Refining a minibinder against a nucleoside deaminase

An aspartate, flanked by a hydrophobic leucine and valine, marks the middle of this site on nucleoside deaminase from Cereibacter sphaeroides. A 91-residue minibinder lays two helices across it.

Target sequence: MTGENEIESHLMRELISKARVASGEAGKAGIAAALIRDGQIVAEGANHVHLAPDPTQHAEIVALGRAAAALGRADLSDCVLMSTLQPCEMCLAAARFAGVRRIVFAARQENVAAKYFVFPRLTLEDFQRAGPGFEAVGGVCEAEVLDLYVDGRE

Starting binder: SKRNRELDALIKLATIMRNMMKKGMSNDDAEILANQIIKRMRRHFKEFGGKDNFKYLKDLMKEAVARYKKGGSDSYADILNEMIAFLEALQ

Structure prediction before any mutation:
């Protein structure tokens, strides 16, 4: 038991609550993400794909951009990316370009609708092996959010 | 169709729950997921045979959790398999 895990579980439950609120709002999807630094939220994001519109505005992309703006720098290597859904291939790469080395998420790829991942034969472990290492912790509070992503209709 | 999409979602959720239980799911997580599945069934029961089918499926889910928490056997999986078979028969 570490304080980091308890803090991250608490923050994940807050994000899940926000994802459920967003799923009930027009033009939003039920996914929430945050950048965490020193155990505190630096920035949050929700899916804005249909609001802009902009096909790249996944919750993680929004959160990454907001965190960079809030910190006044592109380097986010001291942040953890947290998301209610496993980051897709695009968002994972974006986080890595920002220097993020720890990614924490609730719903895992194998338990959600296929539409969320455009390279379905690539696993998270494939990305971890393909370059400089990074830490990923999935399944955090997954039971609390899994029904939202099982059929891709959030 | 909406009916088939909801049946597919429920079948997938029950399958995922069975697999997570076999891998050592905590009792708290089992109750949480079961409650989420029941809430989904309550929201959509008109799609799969109405109130009677909802009550039957809810009771199966609660029994699966009870057997899982009791431990000592894989009988929770038999209950979830029965739930899955029932849902498949509705398609």

The aspartate is the target's D147, which shares a helix with A143, E144 and L146. V150, D151 and R153 follow in a loop, and N111 lies nearby. The binder's first helix initially touches the site through A9, K12, L13 and I16, and its second through D29, I32, L33, Q36 and R40. Residues numbered above 100 belong to the target, and the rest to the binder unless stated otherwise.

All structures and effects on binding here are computed, judged from how a prediction model rates the interface, and none is measured. Each design is built on the best design so far and compared with it.

1. With A9→K/Q36→I, the modelled interaction gets stronger. A9 only rested against D151, whereas lysine adds a salt bridge to it and a hydrogen bond to the D147 backbone. I36 keeps the glutamine's contact with D147 and also reaches E144. Elsewhere, M20 settles against N111 and L146, while R40 shifts its salt bridge from D151 to D147. A positive charge plausibly suits this acidic patch, though neither substitution is tested alone. Both are carried forward.

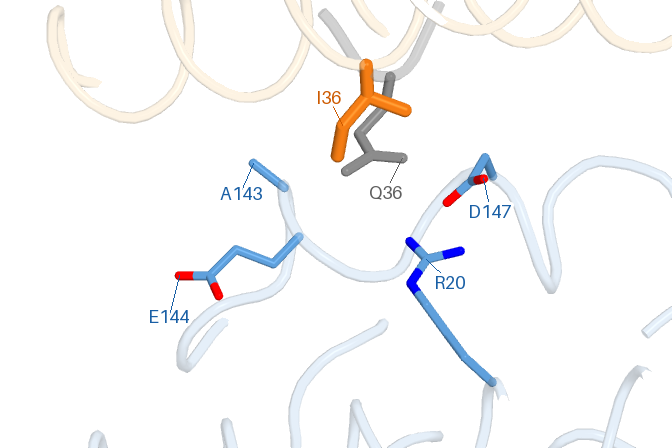
Q36→I beside target residues R20, A143, E144 and D147, with the old side chain gray, the new one orange and the target's residues blue. Here and below, any dashes link polar atoms that lie close in one sampled model; the description keeps to bonds found in a majority of the models.

2. I32→N/R40→S ranks lower. I32 covered A143 and E144, but the polar asparagine only grazes E144. Serine is too short to replace the arginine's salt bridge with D147, and K9 loses its own bridge to D151. Either substitution could be responsible, and both are dropped.

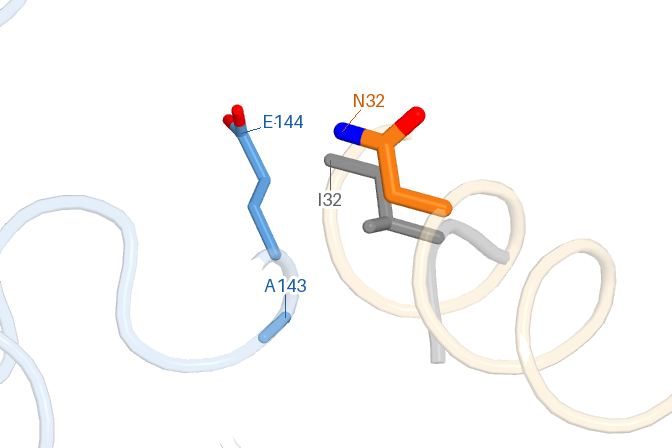
I32→N with target residues A143 and E144.

3. D29→L makes computed binding go down sharply. The aspartate sat against A143, and with leucine the model cannot place the binder with confidence. A hydrophobic side chain would seem a reasonable partner for alanine, so the old contact does not explain the result. D29 stays.

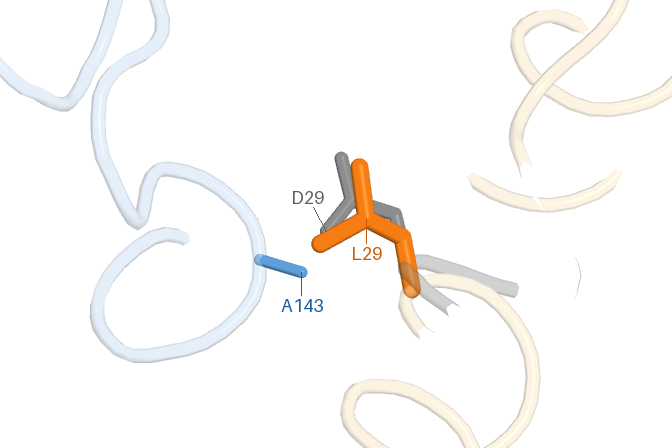
D29→L with target residue A143.

4. M20→L/D29→E/L33→F is far inferior by the score. E29 still meets A143, and F33 lies more fully against A143 and L146 than leucine did. However, L20 only brushes N111 and L146, where the longer methionine made firm contact, and I16 and L13 lose N111 and L146 respectively. The first helix may sit less snugly, but no single substitution can be blamed.

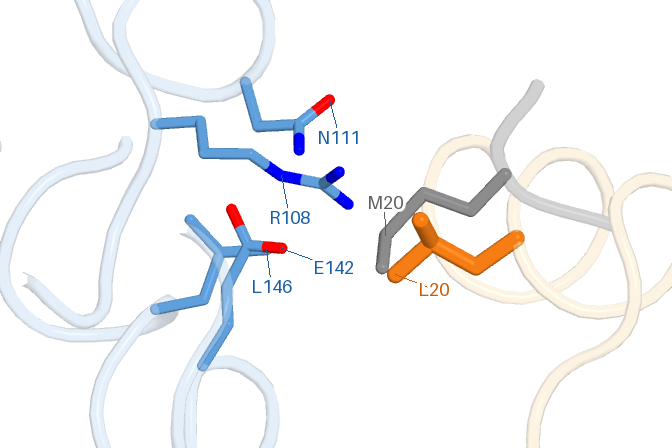
M20→L among target residues R108, N111, E142 and L146.

5. The L13→I design is expected to be a weaker binder. Leucine touched L146, D147 and V150, while isoleucine keeps only the last two, and M20 comes away from N111 and L146. The two side chains are equal in size, so shape is the likely issue: isoleucine branches closer to the backbone and may fill this spot less well.

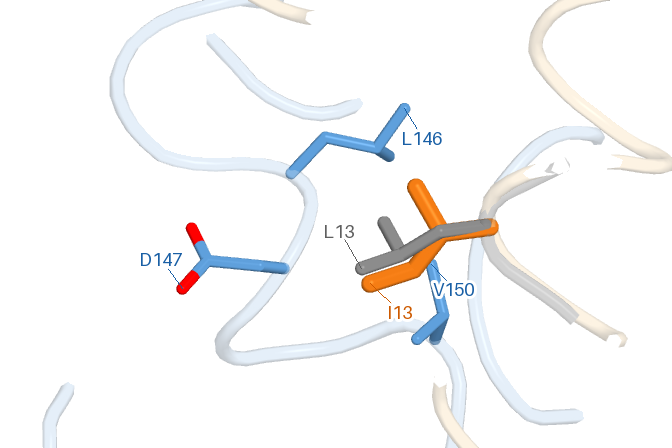
L13→I facing target residues L146, D147 and V150.

6. R5→A/K9→G/I32→Y ranks much lower. A5 removes a positive charge near R153, and Y32 keeps the contacts with A143 and E144. Glycine gives up the salt bridge and hydrogen bond of K9, and it also tends to destabilize helices. New salt bridges from E6 to R153 and from R40 to D151 do not compensate. Losing the lysine is a plausible cause, though it is not isolated.

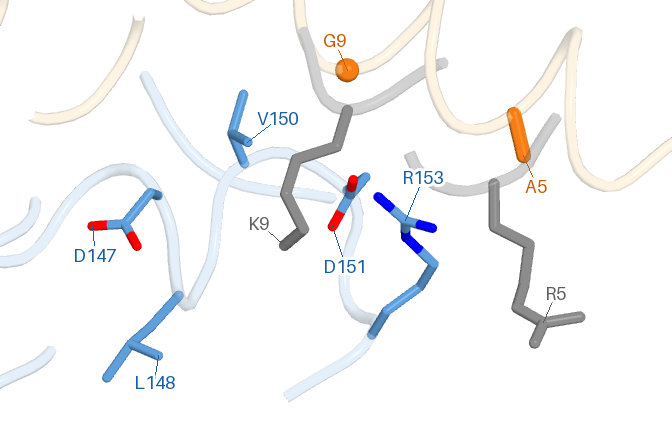
K9→G and R5→A near target residues D147, V150, D151 and R153.

7. After L13→A, the modelled interaction gets much weaker. Leucine spanned L146, D147 and V150, and the alanine design has no reliable docked arrangement. Since nothing else is substituted, the result suggests that a methyl group is too small to cover this hydrophobic part of the site.

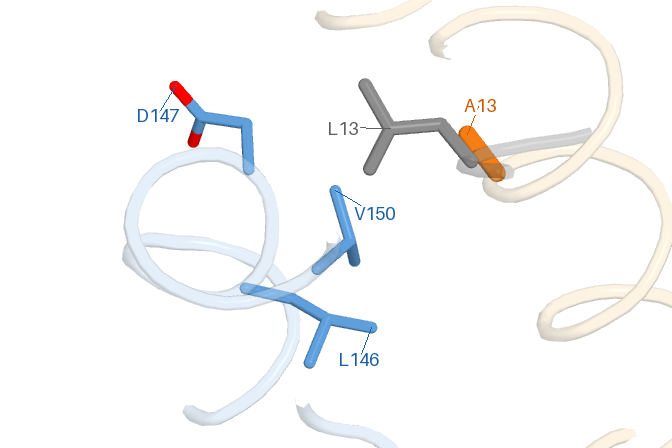
L13→A with target residues L146, D147 and V150.

8. L13→F/I16→Y is expected to be a much weaker binder. Two aromatic rings replace the leucine at the centre of the site and the isoleucine beside N111, and the binder's position becomes uncertain. The rings, one helical turn apart, may be too bulky to let the helix lie close.

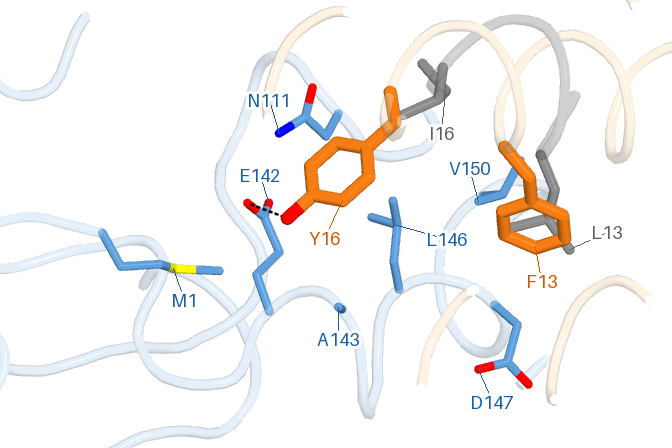
I16→Y and L13→F near target residues including N111, L146, D147 and V150.

9. R40→W is superior by the score. Arginine formed a salt bridge with D147, yet tryptophan makes no consistent contact with the target. Around it, E6 pairs with R153 and K9 reaches V150 while nearing the like-charged R153. L13 and M20 lose L146, and K12 loses D151. The gain may be indirect, as these contacts do not clearly account for it, but the arginine's bridge appears dispensable. W40 joins the best design so far.

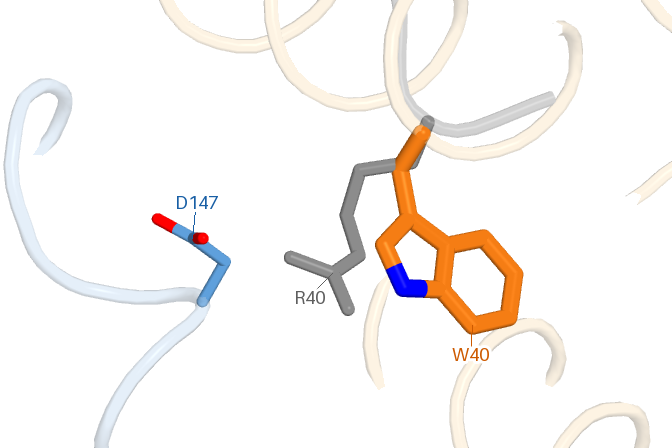
R40→W with target residue D147.

10. K12→R/I36→N leaves computed binding about level. Arginine leans on V150 as lysine did. Asparagine trades the isoleucine's contacts with E144 and D147 for a hydrogen bond to the A143 backbone, and L33 closes on L146. These gains and losses may roughly cancel. Neither substitution is kept.

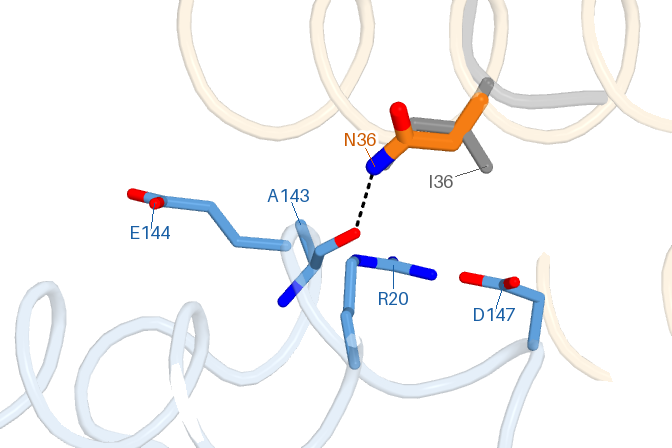
I36→N among target residues R20, A143, E144 and D147.

11. Computed binding goes down with D28→R. The aspartate, on the second helix, had no lasting contact with the target. Arginine brings a positive charge toward the target's own R13, so repulsion is a reasonable inference. Charge can matter even outside the contact surface.

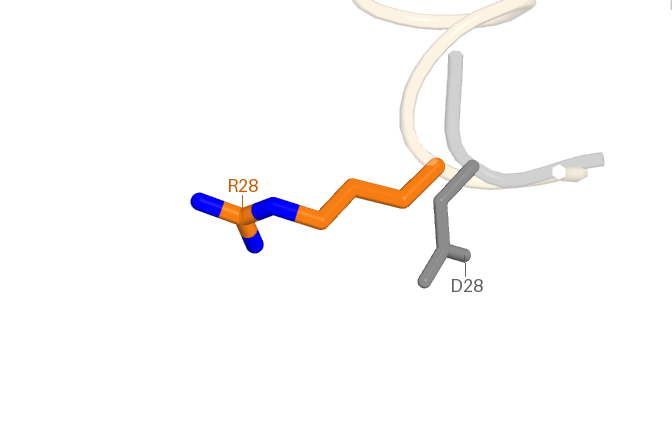
D28→R, with no target residue close enough to be drawn.

12. K12→R/L33→Y is inferior by the score. R12 again preserves the contact with V150. Tyrosine presses on A143 and L146, which leucine only skimmed, and M20 regains L146, but I32 loses A143. The ring may crowd its neighbour. Because R12 also appears in the neutral design 10, suspicion falls more on the tyrosine, without proof.

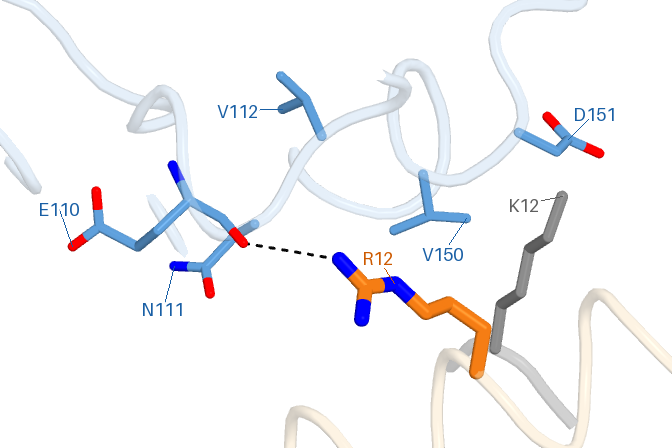
K12→R near target residues N111, V112, V150 and D151.

13. For K12→R/L13→K/L33→V, the modelled interaction gets far weaker. No dependable complex emerges, so there are no new contacts to inspect. Valine shortens a side chain that was only lightly engaged, while lysine puts a charge where leucine met D147 and V150. Given the earlier results at position 13, that substitution is the likeliest cause, despite the acidic residues nearby.

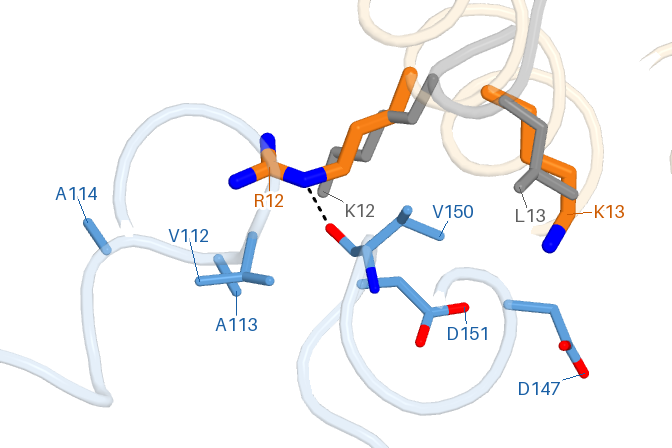
K12→R and L13→K near target residues including V112, D147, V150 and D151.

14. K9→L/K12→N/M20→A ranks far lower, and the model finds no convincing placement for it. Leucine cannot make the K9 side-chain hydrogen bond to the D147 backbone, and the residues that touched V150 and N111 from positions 12 and 20 both shrink. Removing two positive charges beside an acidic surface may contribute as well.

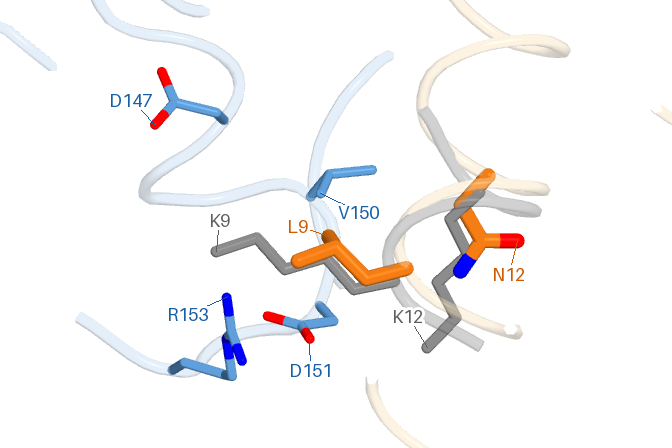
K9→L and K12→N near target residues D147, V150, D151 and R153.

15. With K9→A/K12→Y/M20→N, computed binding goes down steeply. Y12 keeps V150 and hydrogen-bonds to the V112 backbone, and N20 hydrogen-bonds to N111, which methionine simply touched. A9, however, retains only V150, giving up D147 and D151, and the bridge from E6 to R153 disappears. New hydrogen bonds at the edge seem unable to offset these losses.

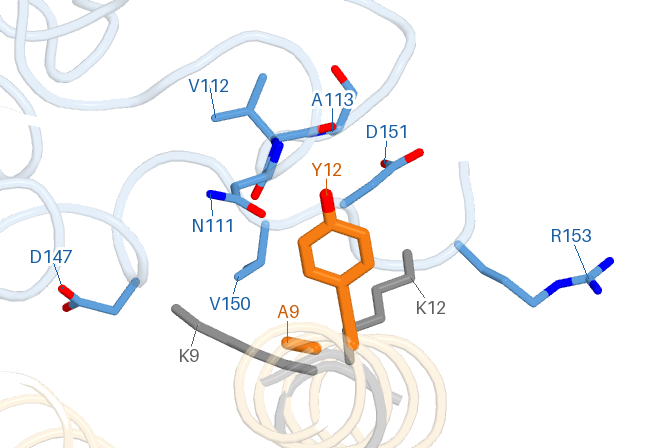
K9→A and K12→Y near target residues including V112, D147, V150 and D151.

16. L13→M/I36→M is expected to be a weaker binder. M13 touches D147 and V150 just as leucine did, but M36 holds only D147 and lets go of E144. I32 also loses E144 and D29 loses A143, although L33 gains A143 and L146. The flexible methionines may fit less precisely than the branched residues they replace.

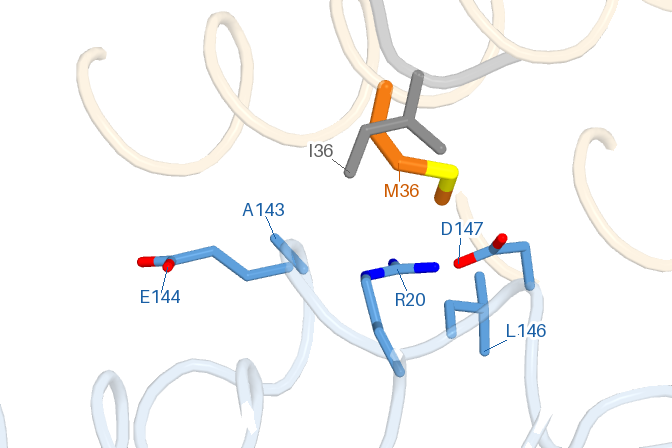
I36→M among target residues R20, A143, E144, L146 and D147.

17. R5→Q/L10→I/M17→L ranks higher. Neutral glutamine only brushes R153, removing the like-charge encounter that arginine had there. Positions 10 and 17 have no regular target contact before or after, so they may act through the binder's own packing. W40 now hydrogen-bonds to D147, K9 lies against D147, and L13 regains L146, while I16 loses V150. The credit cannot be divided, and all three are kept.

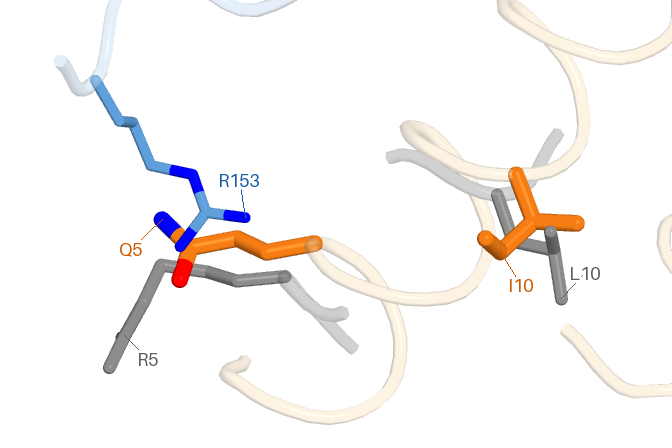
R5→Q and L10→I with target residue R153.

Design 17 is the best overall. It carries R5→Q/A9→K/L10→I/M17→L/Q36→I/R40→W, ranks far above the start and has a confidently predicted interface.

Final binder: SKRNQELDKIIKLATILRNMMKKGMSNDDAEILANIIIKWMRRHFKEFGGKDNFKYLKDLMKEAVARYKKGGSDSYADILNEMIAFLEALQ

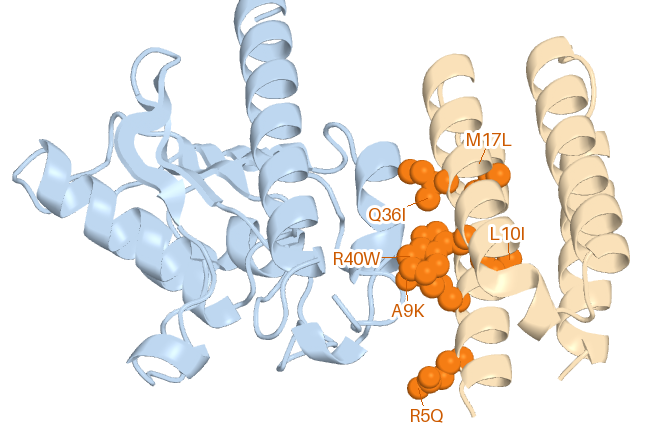
The whole final complex, with the target pale blue, the binder pale orange and side chains that differ from the start as orange spheres.

The predictions favor a binder that surrounds the target's D147 from both helices. On the first, they favor leucine at 13, covering L146, D147 and V150. Isoleucine and alanine fare worse there on their own, as do designs containing phenylalanine, lysine or methionine. They also favor lysine at 9, which reaches the D147 backbone and D151. Every design that replaces it ranks far lower, though always with other substitutions. E6 pairs with R153, neutral Q5 avoids repelling it, K12 rests on V150 and I16 on N111.

On the second helix, the predictions favor keeping D29 and I32 against A143, with I32 and I36 covering E144, although a design with asparagine at 36 holds level. Tryptophan is preferred to arginine at 40 and ends up hydrogen-bonded to D147. The things to avoid are leucine at 29, arginine at 28 and, less certainly, aromatic rings at 16 or 33 and shorter side chains at 20.